# Substitutions in a nanobody directed at ribosomal protein uS5c

Target, small ribosomal subunit protein uS5c: MQNMNEQQEQWQERVIQIRRVAKVVKGGKKLSFRVLVVVGNLNGCVGVGMGKAADVMSAVTKAVVDAKKQLINITLTPTNSIVHASQGRFSAAVVFLKPAASGSGVIAGGAVRSVMELAGIQNVLSKQLGGSNPLNNAKAALLALKSSSANAR

Starting nanobody (VHH): QVQLQESGGGLEQAGDSLRLSCAASGLTSSRSPSGWFRQAPGKEREFVAYISWSGDITYYTNSVKGRFTISRDNAKNTVYLQMNSLKPEDTAVYYCARIDVIITNSKPETEEYWGQGTQVTVSS

A model of the two together, with the target as the first chain:
């Protein structure tokens, strides 16, 4: 009971990519895994990270640590959507987000869907307007989310 | 504090099946992925299988793919490894592992938890 004074948030991760990577070293090939994860608290805080290690679990651990260094926070609307339509670009990836009414669901695919869901978004329309790279699309989605909470002008 | 307890190990003949369980107890603050590792005598511990919290994403090392299945029952805080078509090279101590993402007001960290291991022996 001595540690019950701290508030703890529920966090979840989702692996969105696992790739095997071979590196030629002295004595042969060294195999490793490169893992891309989305981490979020289902309440407006979300991040994307990457990790590399000799096994998948260790790579996930490194990717989660990486994601926590670059968390963003947004304020969800009462309908668990975003405030403003927005667009984010990272490299060739372009992600457009638009608020959606209660009951619409998360209209997104692949990495973008994972980012929306772990941010706690339940209603949003998205379109992927550029390249298909999962990491770049996840990062573009984060940038779009960040700008979706901009102040009114 | 999360504690992991493996069970279900034993002696089997080649071609037989065995199911390992990993029960978790204690308080958790995250929805965490789990995995299985194994260590044969004189060898390094090697990765076997991974499962996400939701159970919808799994990954297997090549030597067990198609023979082993990882699953979980979150209501029971238990992760399973169904091992079919066992081979003598599957002989090892099997460990379950869990990665918690713990963010508190004072220390944002990840915590790795490991069970004590359960022996699986497969004779020809």
């Amino acid at each position: 009971m001595q540690n019950m004074n701290e508030q703890q948030e529920q966090w979840q991760e989702r692996v969105i990519q696992i790739r095997r990577v071979a590196k030629v070293v002295k004595g042969g090939k060294k195999l490793s895994f490169r893992v891309l994860v989305v981490v979020g608290n289902l309440n407006g805080c979300v991040g994307v990270g990457m990790g590399k290690a000799a096994d998948v679990m260790s790579a996930v651990t490194k990717a989660v640590v990486d994601a926590k260094k670059q968390l963003i926070n947004i304020t969800l609307t009462p309908t668990n959507s975003i405030v403003h339509a927005s667009q984010g670009r990272f490299s060739a990836a372009v992600v457009f987000l638009k608020p959606a009414a209660s009951g619409s669901g998360v209209i997104a695919g692949g990495a973008v869907r994972s980012v929306m869901e772990l941010a706690g978004i339940q209603n949003v329309l998205s379109k992927q307007l550029g390249g298909s790279n999962p990491l770049n699309n996840a990062k573009a989605a984060l940038l779009a989310l960040k700008s979706s909470s901009a102040n009114a002008r | 504090q999360v504690q992991l307890q493996e069970s279900g190990g034993g002696l089997e003949q080649a071609g037989d099946s065995l199911r390992l369980s990993c029960a978790a107890s204690g308080l958790t603050s995250s929805r965490s992925p789990s995995g299985w590792f194994r260590q044969a005598p004189g060898k390094e511990r090697e990765f076997v299988a991974y499962i996400s919290w939701s159970g919808d994403i799994t990954y297997y090392t090549n030597s067990v793919k198609g023979r082993f299945t990882i699953s979980r029952d979150n209501a029971k805080n238990t992760v399973y490894l169904q091992m079919n078509s066992l081979k003598p090279e599957d002989t090892a101590v099997y460990y379950c592992a869990r990665i918690d993402v713990i963010i508190t007001n004072s220390k944002p960290e990840t915590e790795e938890y490991w069970g004590q291991g359960t022996q699986v022996t497969v004779s020809s």

The site combines strand residues of the target, including Q12, E13, V15 and I18, with a helical face carrying V56, M57, V60, T61, V64 and K68. Target loop residues W11 and D55 also contribute. The starting nanobody meets the strands mainly through CDR1 and CDR2 and the helical face mainly through CDR3, while its framework residues F37 and F47 cover target D55 to M57. Numbering is sequential along each chain and follows no antibody scheme.

All structures and binding outcomes here are computed predictions, not measurements. Each variant is built on, and compared with, the running best, which is initially the starting design.

## S32Y/S34K

The CDR1 pair S32Y/S34K ranks worse than the starting design. Binder S32 only grazes target E13, and binder S34 only grazes target M57. With both enlarged, the nanobody cannot be placed reliably. There may be too little room for the new side chains, but their effects cannot be separated.

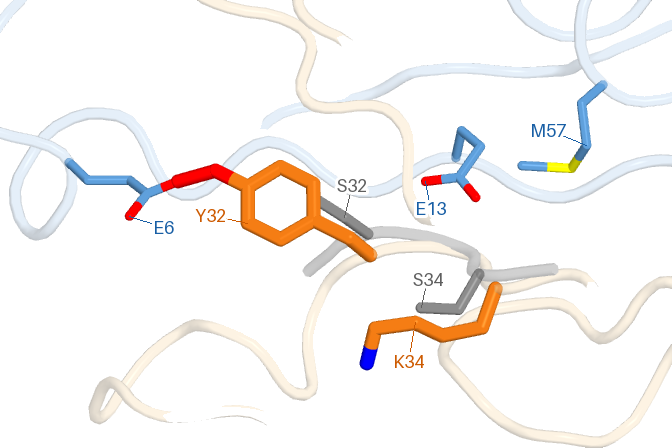
S32Y/S34K, with old side chains in gray, new ones in orange, and target E6, E13 and M57 in blue. Only one of the repeated predictions is pictured each time, with dashes for its possible hydrogen bonds; the description keeps to bonds found in a majority of the models.

## N105S/P108V

With N105S/P108V in CDR3, predicted affinity increases, and this variant becomes the running best. Binder position 105 makes no persistent contact as either residue, and valine at 108 lies against target K68, as proline did. The pose shifts: binder I57 gains target V15, binder V101 leaves target W11, and the salt bridge from binder D56 to target R14 is lost. Removing the constraint of proline may let the loop settle more favorably, although neither substitution is tested alone.

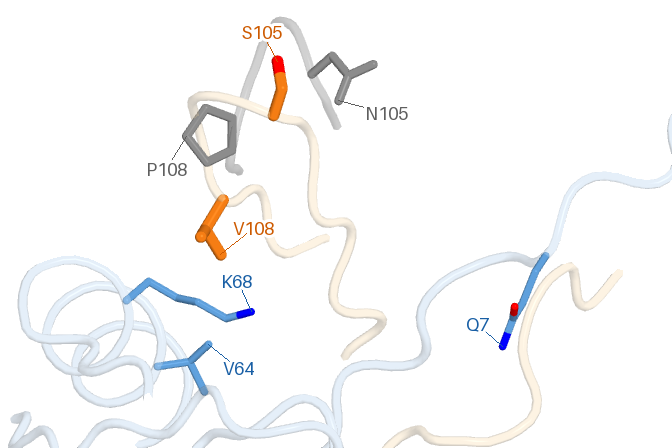
N105S/P108V with target Q7, V64 and K68.

## R98L

Predicted binding is weaker with R98L. Both arginine and leucine make only marginal contact with target M57 from this CDR3 position, but nearby binder V101 loses its packing against target V64. The arginine may therefore help shape the loop, a role that needs little direct contact with the target.

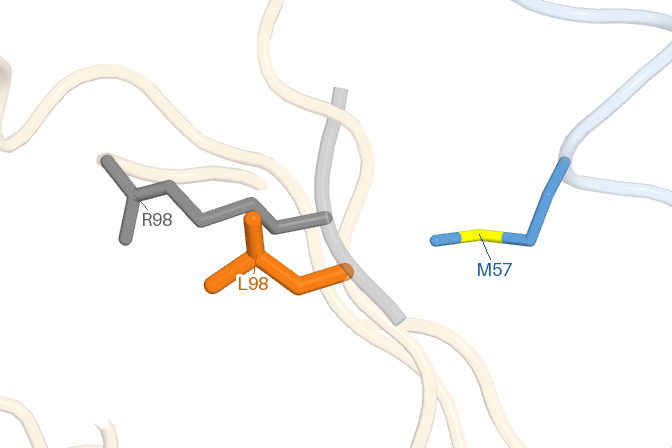
R98L with target M57.

## S32D

S32D decreases predicted affinity. Neither serine nor aspartate holds a contact with the target at this CDR1 position, so the contacts do not explain the result.

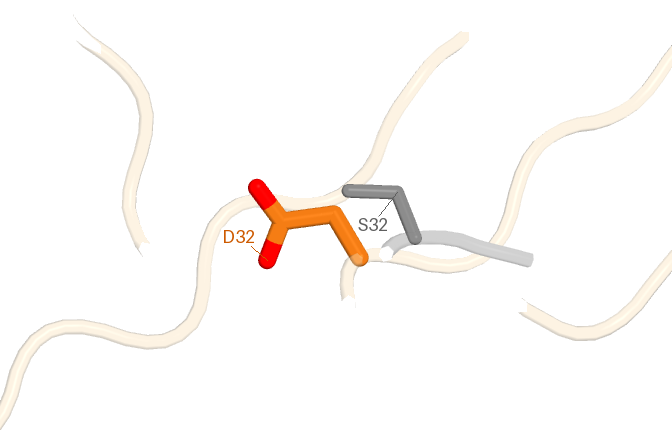
S32D, with no target residue near enough to be drawn.

## Y50K/V108D

The Y50K/V108D variant ranks far worse. In the running best, CDR2 residue Y50 rests on a hydrophobic patch of target I18, V56, M57 and V60, and binder V108 lies against target K68. The variant has no dependable pose. Aspartate could in principle pair with the target lysine, but any such benefit fails to rescue a design that also brings charge to the nonpolar patch.

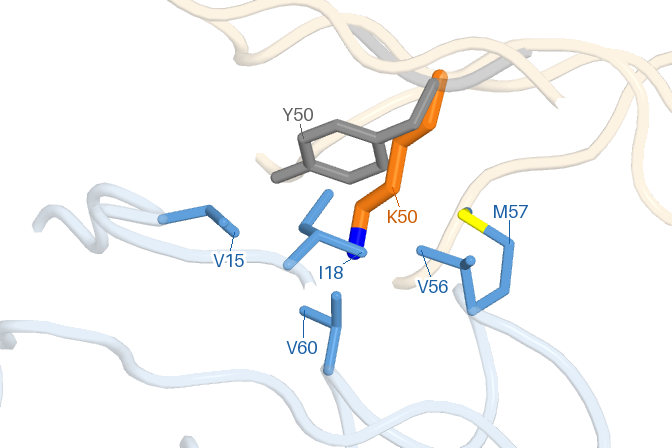
Y50K, with the variant overlaid on the earlier design's pose, beside target V15, I18, V56, M57 and V60.

## I103V

I103V makes predicted binding much weaker. The CDR3 isoleucine sits against target W11 and K68, where an indole ring and the aliphatic part of a lysine offer nonpolar surface. Valine is only one carbon smaller, yet the binding geometry becomes uncertain. The position appears to need enough reach as well as hydrophobic character.

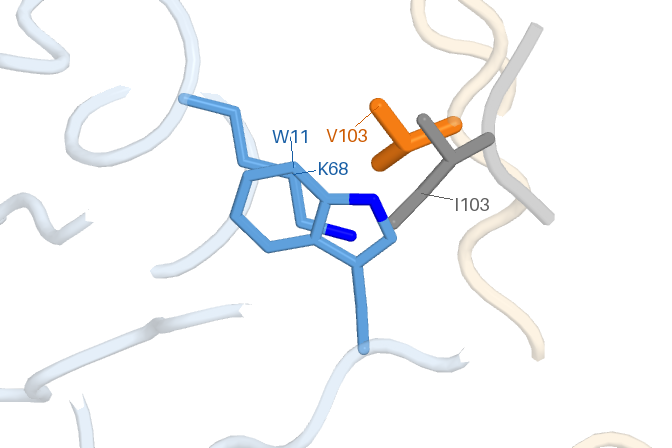
I103V with target W11 and K68.

## T110A

Predicted affinity decreases with T110A. In CDR3, T110 packs against T61 of the target helix, whereas the alanine variant cannot be positioned with confidence. Alanine lacks both the hydroxyl and the branching methyl of threonine, and either could help seat this part of the loop.

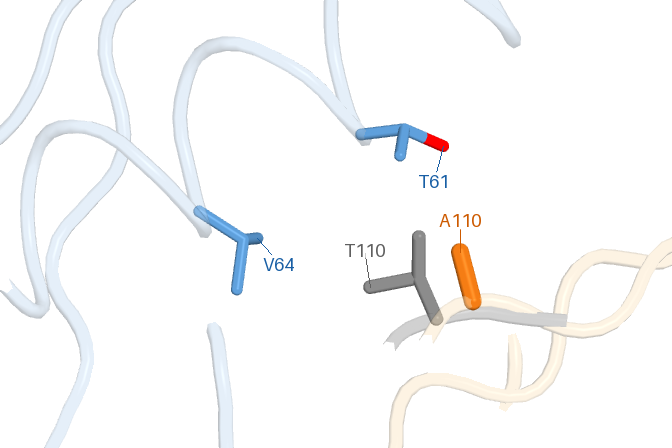
T110A with target T61 and V64.

## Y59G/V101E

Combining Y59G and V101E sharply decreases predicted affinity. Beforehand, CDR2 residue Y59 covers target I18 and F33, and CDR3 residue V101 meets target V64. No reliable complex emerges for the variant. Glycine removes an aromatic ring from one hydrophobic contact while glutamate brings charge to another, so either or both could be responsible.

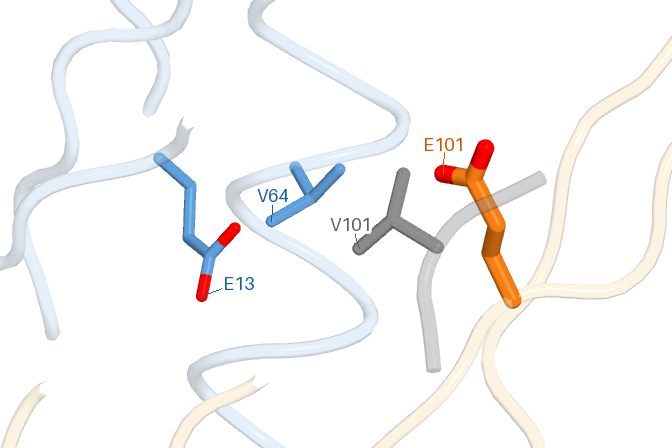
V101E, with the variant superposed on the earlier design's pose, beside target E13 and V64.

## Y50K

On its own, Y50K ranks far worse than the running best. The tyrosine's packing against target I18, V56, M57 and V60 again gives way to an uncertain pose, so V108D is not needed for a large loss. A likely reason is that a flexible, charged lysine is costly to bury and cannot replace the broad face of an aromatic ring.

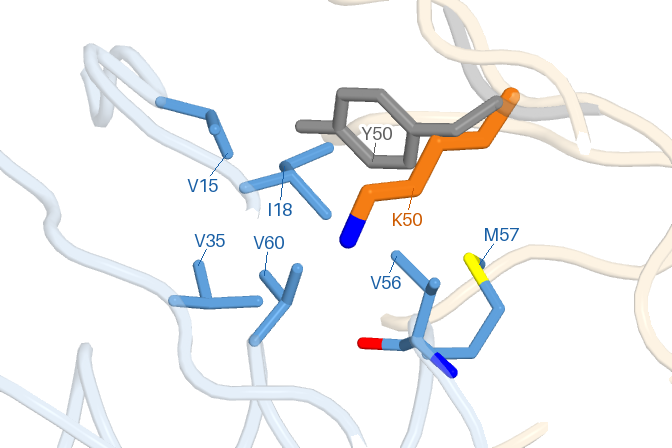
Y50K, with the variant laid over the earlier design's pose, beside target V15, I18, V35, V56, M57 and V60.

## Y50Q/I57Y

Predicted binding is much weaker for the CDR2 pair Y50Q/I57Y. It takes the binder's ring off the same hydrophobic patch and enlarges binder I57, which lay against target V15. The variant's placement is unresolved. The result fits the idea that even an uncharged polar residue is a poor substitute for Y50, although extra bulk at position 57 may contribute.

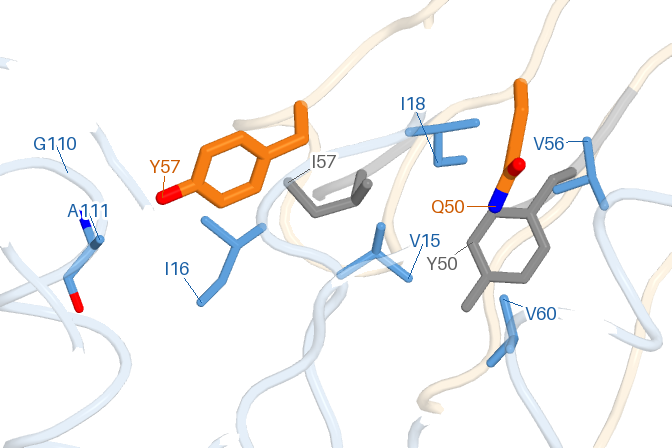
Y50Q/I57Y with target residues including V15, I16, I18, V56 and V60.

## I103F

I103F ranks worse. Phenylalanine retains the isoleucine's contacts with target W11 and K68 and also reaches target E9. In CDR2, however, Y50 loses target V60 and I57 loses target V15. The larger ring seems to be accommodated at the expense of packing elsewhere. Together with I103V, this suggests a narrow preference for the size and shape of isoleucine.

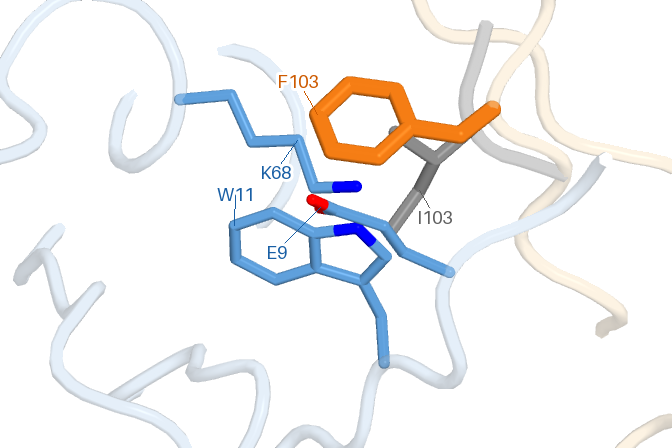
I103F with target E9, W11 and K68.

## S34D/T110N

A large decrease in predicted affinity follows S34D/T110N. Binder S34 lies at the fringe of target M57 and binder T110 rests on target T61, but the variant yields no trustworthy pose. A carboxylate near methionine may be unfavorable, and asparagine may pack less well than threonine. The share of each is unknown.

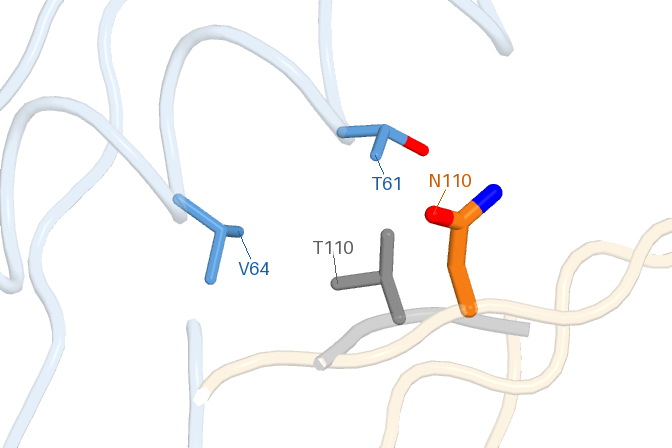
T110N with target T61 and V64.

## Y50D/E112G

Y50D/E112G gives much weaker predicted binding. Binder Y50 spans the hydrophobic patch, whereas CDR3 residue E112 has no lasting target contact in the running best. The variant cannot be placed reliably. A short, charged aspartate facing nonpolar target residues is the more plausible cause, though glycine could also loosen CDR3.

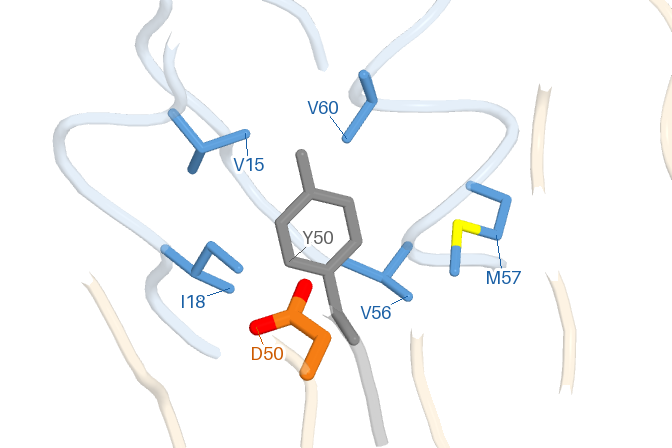
Y50D with target V15, I18, V56, M57 and V60.

## S32A/V108S

The S32A/V108S variant ranks worse. Binder A32 brushes target E13, where serine had no stable contact, and binder S108 keeps only a trace of the valine's packing against target K68. The pose shifts, and binder Y50 loses target I18. A nonpolar side chain at 108 may help hold the nanobody's orientation, but the alanine could also play a part.

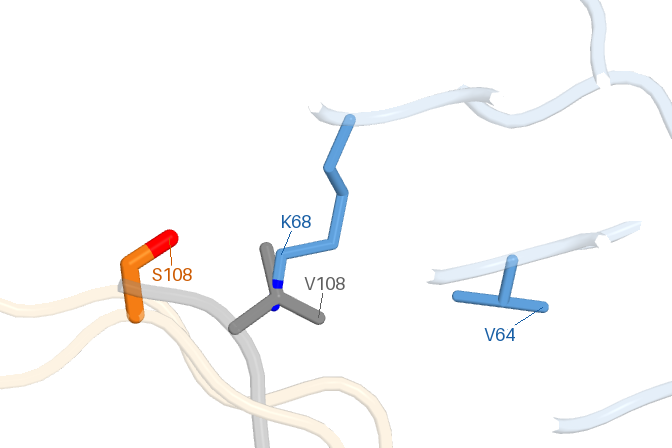
V108S with target V64 and K68.

## W53Q/T110L

With W53Q/T110L, predicted binding is weaker. CDR2 residue W53 has no consistent target contact in the running best, while glutamine packs against target E13 and hydrogen bonds to its backbone. Binder L110 keeps the threonine's contact with target T61, and binder V101 gains target E13. These added contacts do not account for the loss, and they show that more contact need not mean a better ranking.

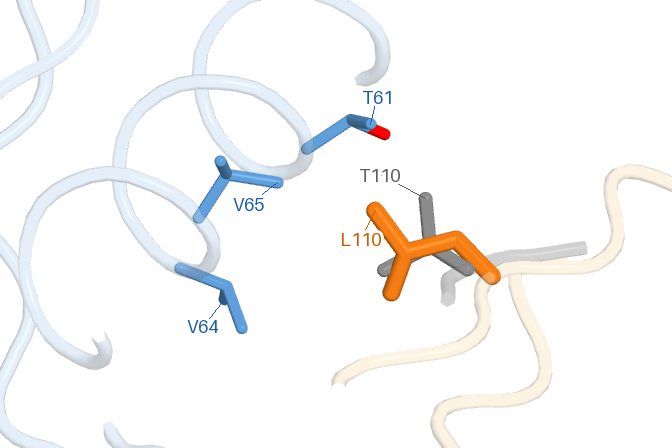
T110L with target T61, V64 and V65.

## P33H

P33H greatly increases predicted affinity and joins N105S/P108V in the running best. The CDR1 proline only skims target E13 and M57. Histidine hydrogen bonds to target E13 and packs against both E13 and V60, linking strand and helix. Its ring carries polar nitrogens on a flat surface, which plausibly suits this boundary between charged and hydrophobic residues.

Elsewhere, binder W53 gains a hydrogen bond to the backbone of target E13, and binder Y59 gains one to the backbone of target R20. Binder V101 moves from target V64 to E13. Some of the benefit may thus come from better seating of CDR2 along the strands.

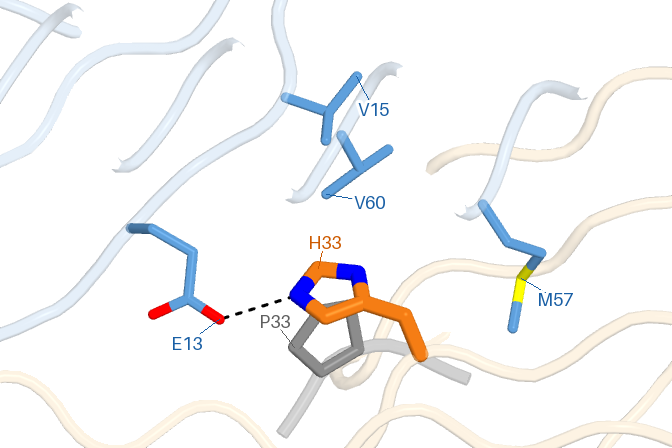
P33H with target E13, V15, M57 and V60.

## Y50P/T110S

Against the updated running best, Y50P/T110S ranks far worse. Proline at binder position 50 retains target I18 and V56 but gives up M57 and V60, while binder S110 still meets target T61. Packing is also lost between binder H33 and target E13 and between binder W53 and target Q12. Binder Y59 trades its hydrogen bond to target R20 for packing, and binder V101 regains target V64. Incomplete coverage of the hydrophobic patch is a likely cause, although T110S is not tested separately.

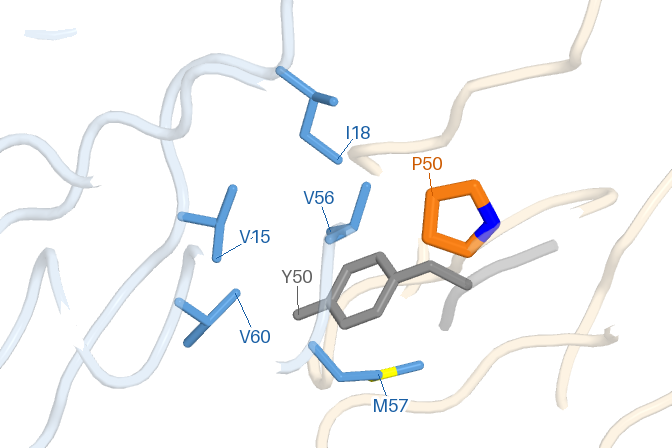
Y50P with target V15, I18, V56, M57 and V60.

## I99L/V101I

Predicted affinity is essentially unchanged by I99L/V101I, and the pair is not carried forward. In CDR3, L99 keeps target M57 and adds V60, while I101 keeps target E13 and adds V64. These conservative aliphatic substitutions appear to be tolerated together, but their extra packing brings no evident gain.

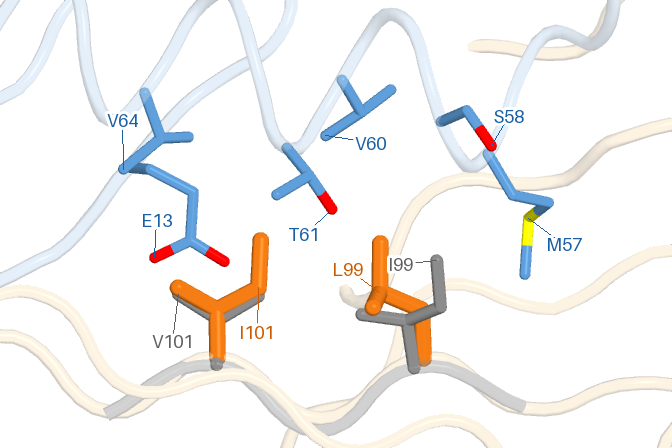
I99L/V101I with target E13, M57, S58, V60, T61 and V64.

## P33H/N105S/P108V: the final design

The best design overall carries P33H/N105S/P108V. It ranks far better than the starting nanobody, and its interface is modelled with confidence.

Final sequence: QVQLQESGGGLEQAGDSLRLSCAASGLTSSRSHSGWFRQAPGKEREFVAYISWSGDITYYTNSVKGRFTISRDNAKNTVYLQMNSLKPEDTAVYYCARIDVIITSSKVETEEYWGQGTQVTVSS

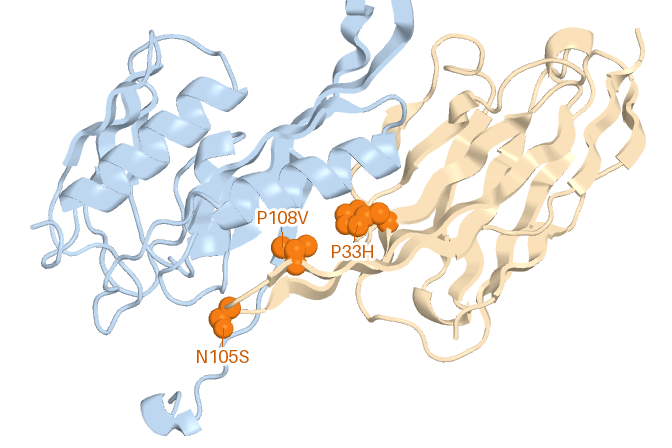
The whole final complex, with the target in pale blue, the binder in pale orange, and the side chains changed by P33H/N105S/P108V as orange spheres.

## What the predictions favor against this target

The predictions favor a binder that covers the hydrophobic surface shared by the target's strands and helix and forms hydrogen bonds around it. Tyrosine is preferred at binder position 50, over target I18, V56, M57 and V60. Binder F37, F47, I57, Y59 and I99 extend this nonpolar cover, although their individual contributions are not isolated. At binder position 33, histidine is strongly favored over proline and engages both target E13 and V60. Binder R31, W53 and Y59 add hydrogen bonds to the target backbone.

In CDR3, the predictions favor isoleucine at 103, against target W11 and K68, and threonine at 110, against target T61. Binder S105 and V108 are favored as a pair. In the final model, the valine lies on target V64, V65 and K68, and the backbone of binder T104 and S105 hydrogen bonds to that lysine.

The changes to avoid are charged, polar or proline replacements of binder Y50, a smaller or bulkier side chain at 103, and truncation of T110 to alanine. Charge at binder position 34 is also suspect, though it appears only in paired substitutions. Binder S32 and R98 are best retained despite their sparse contacts, since S32D and R98L each weaken predicted binding.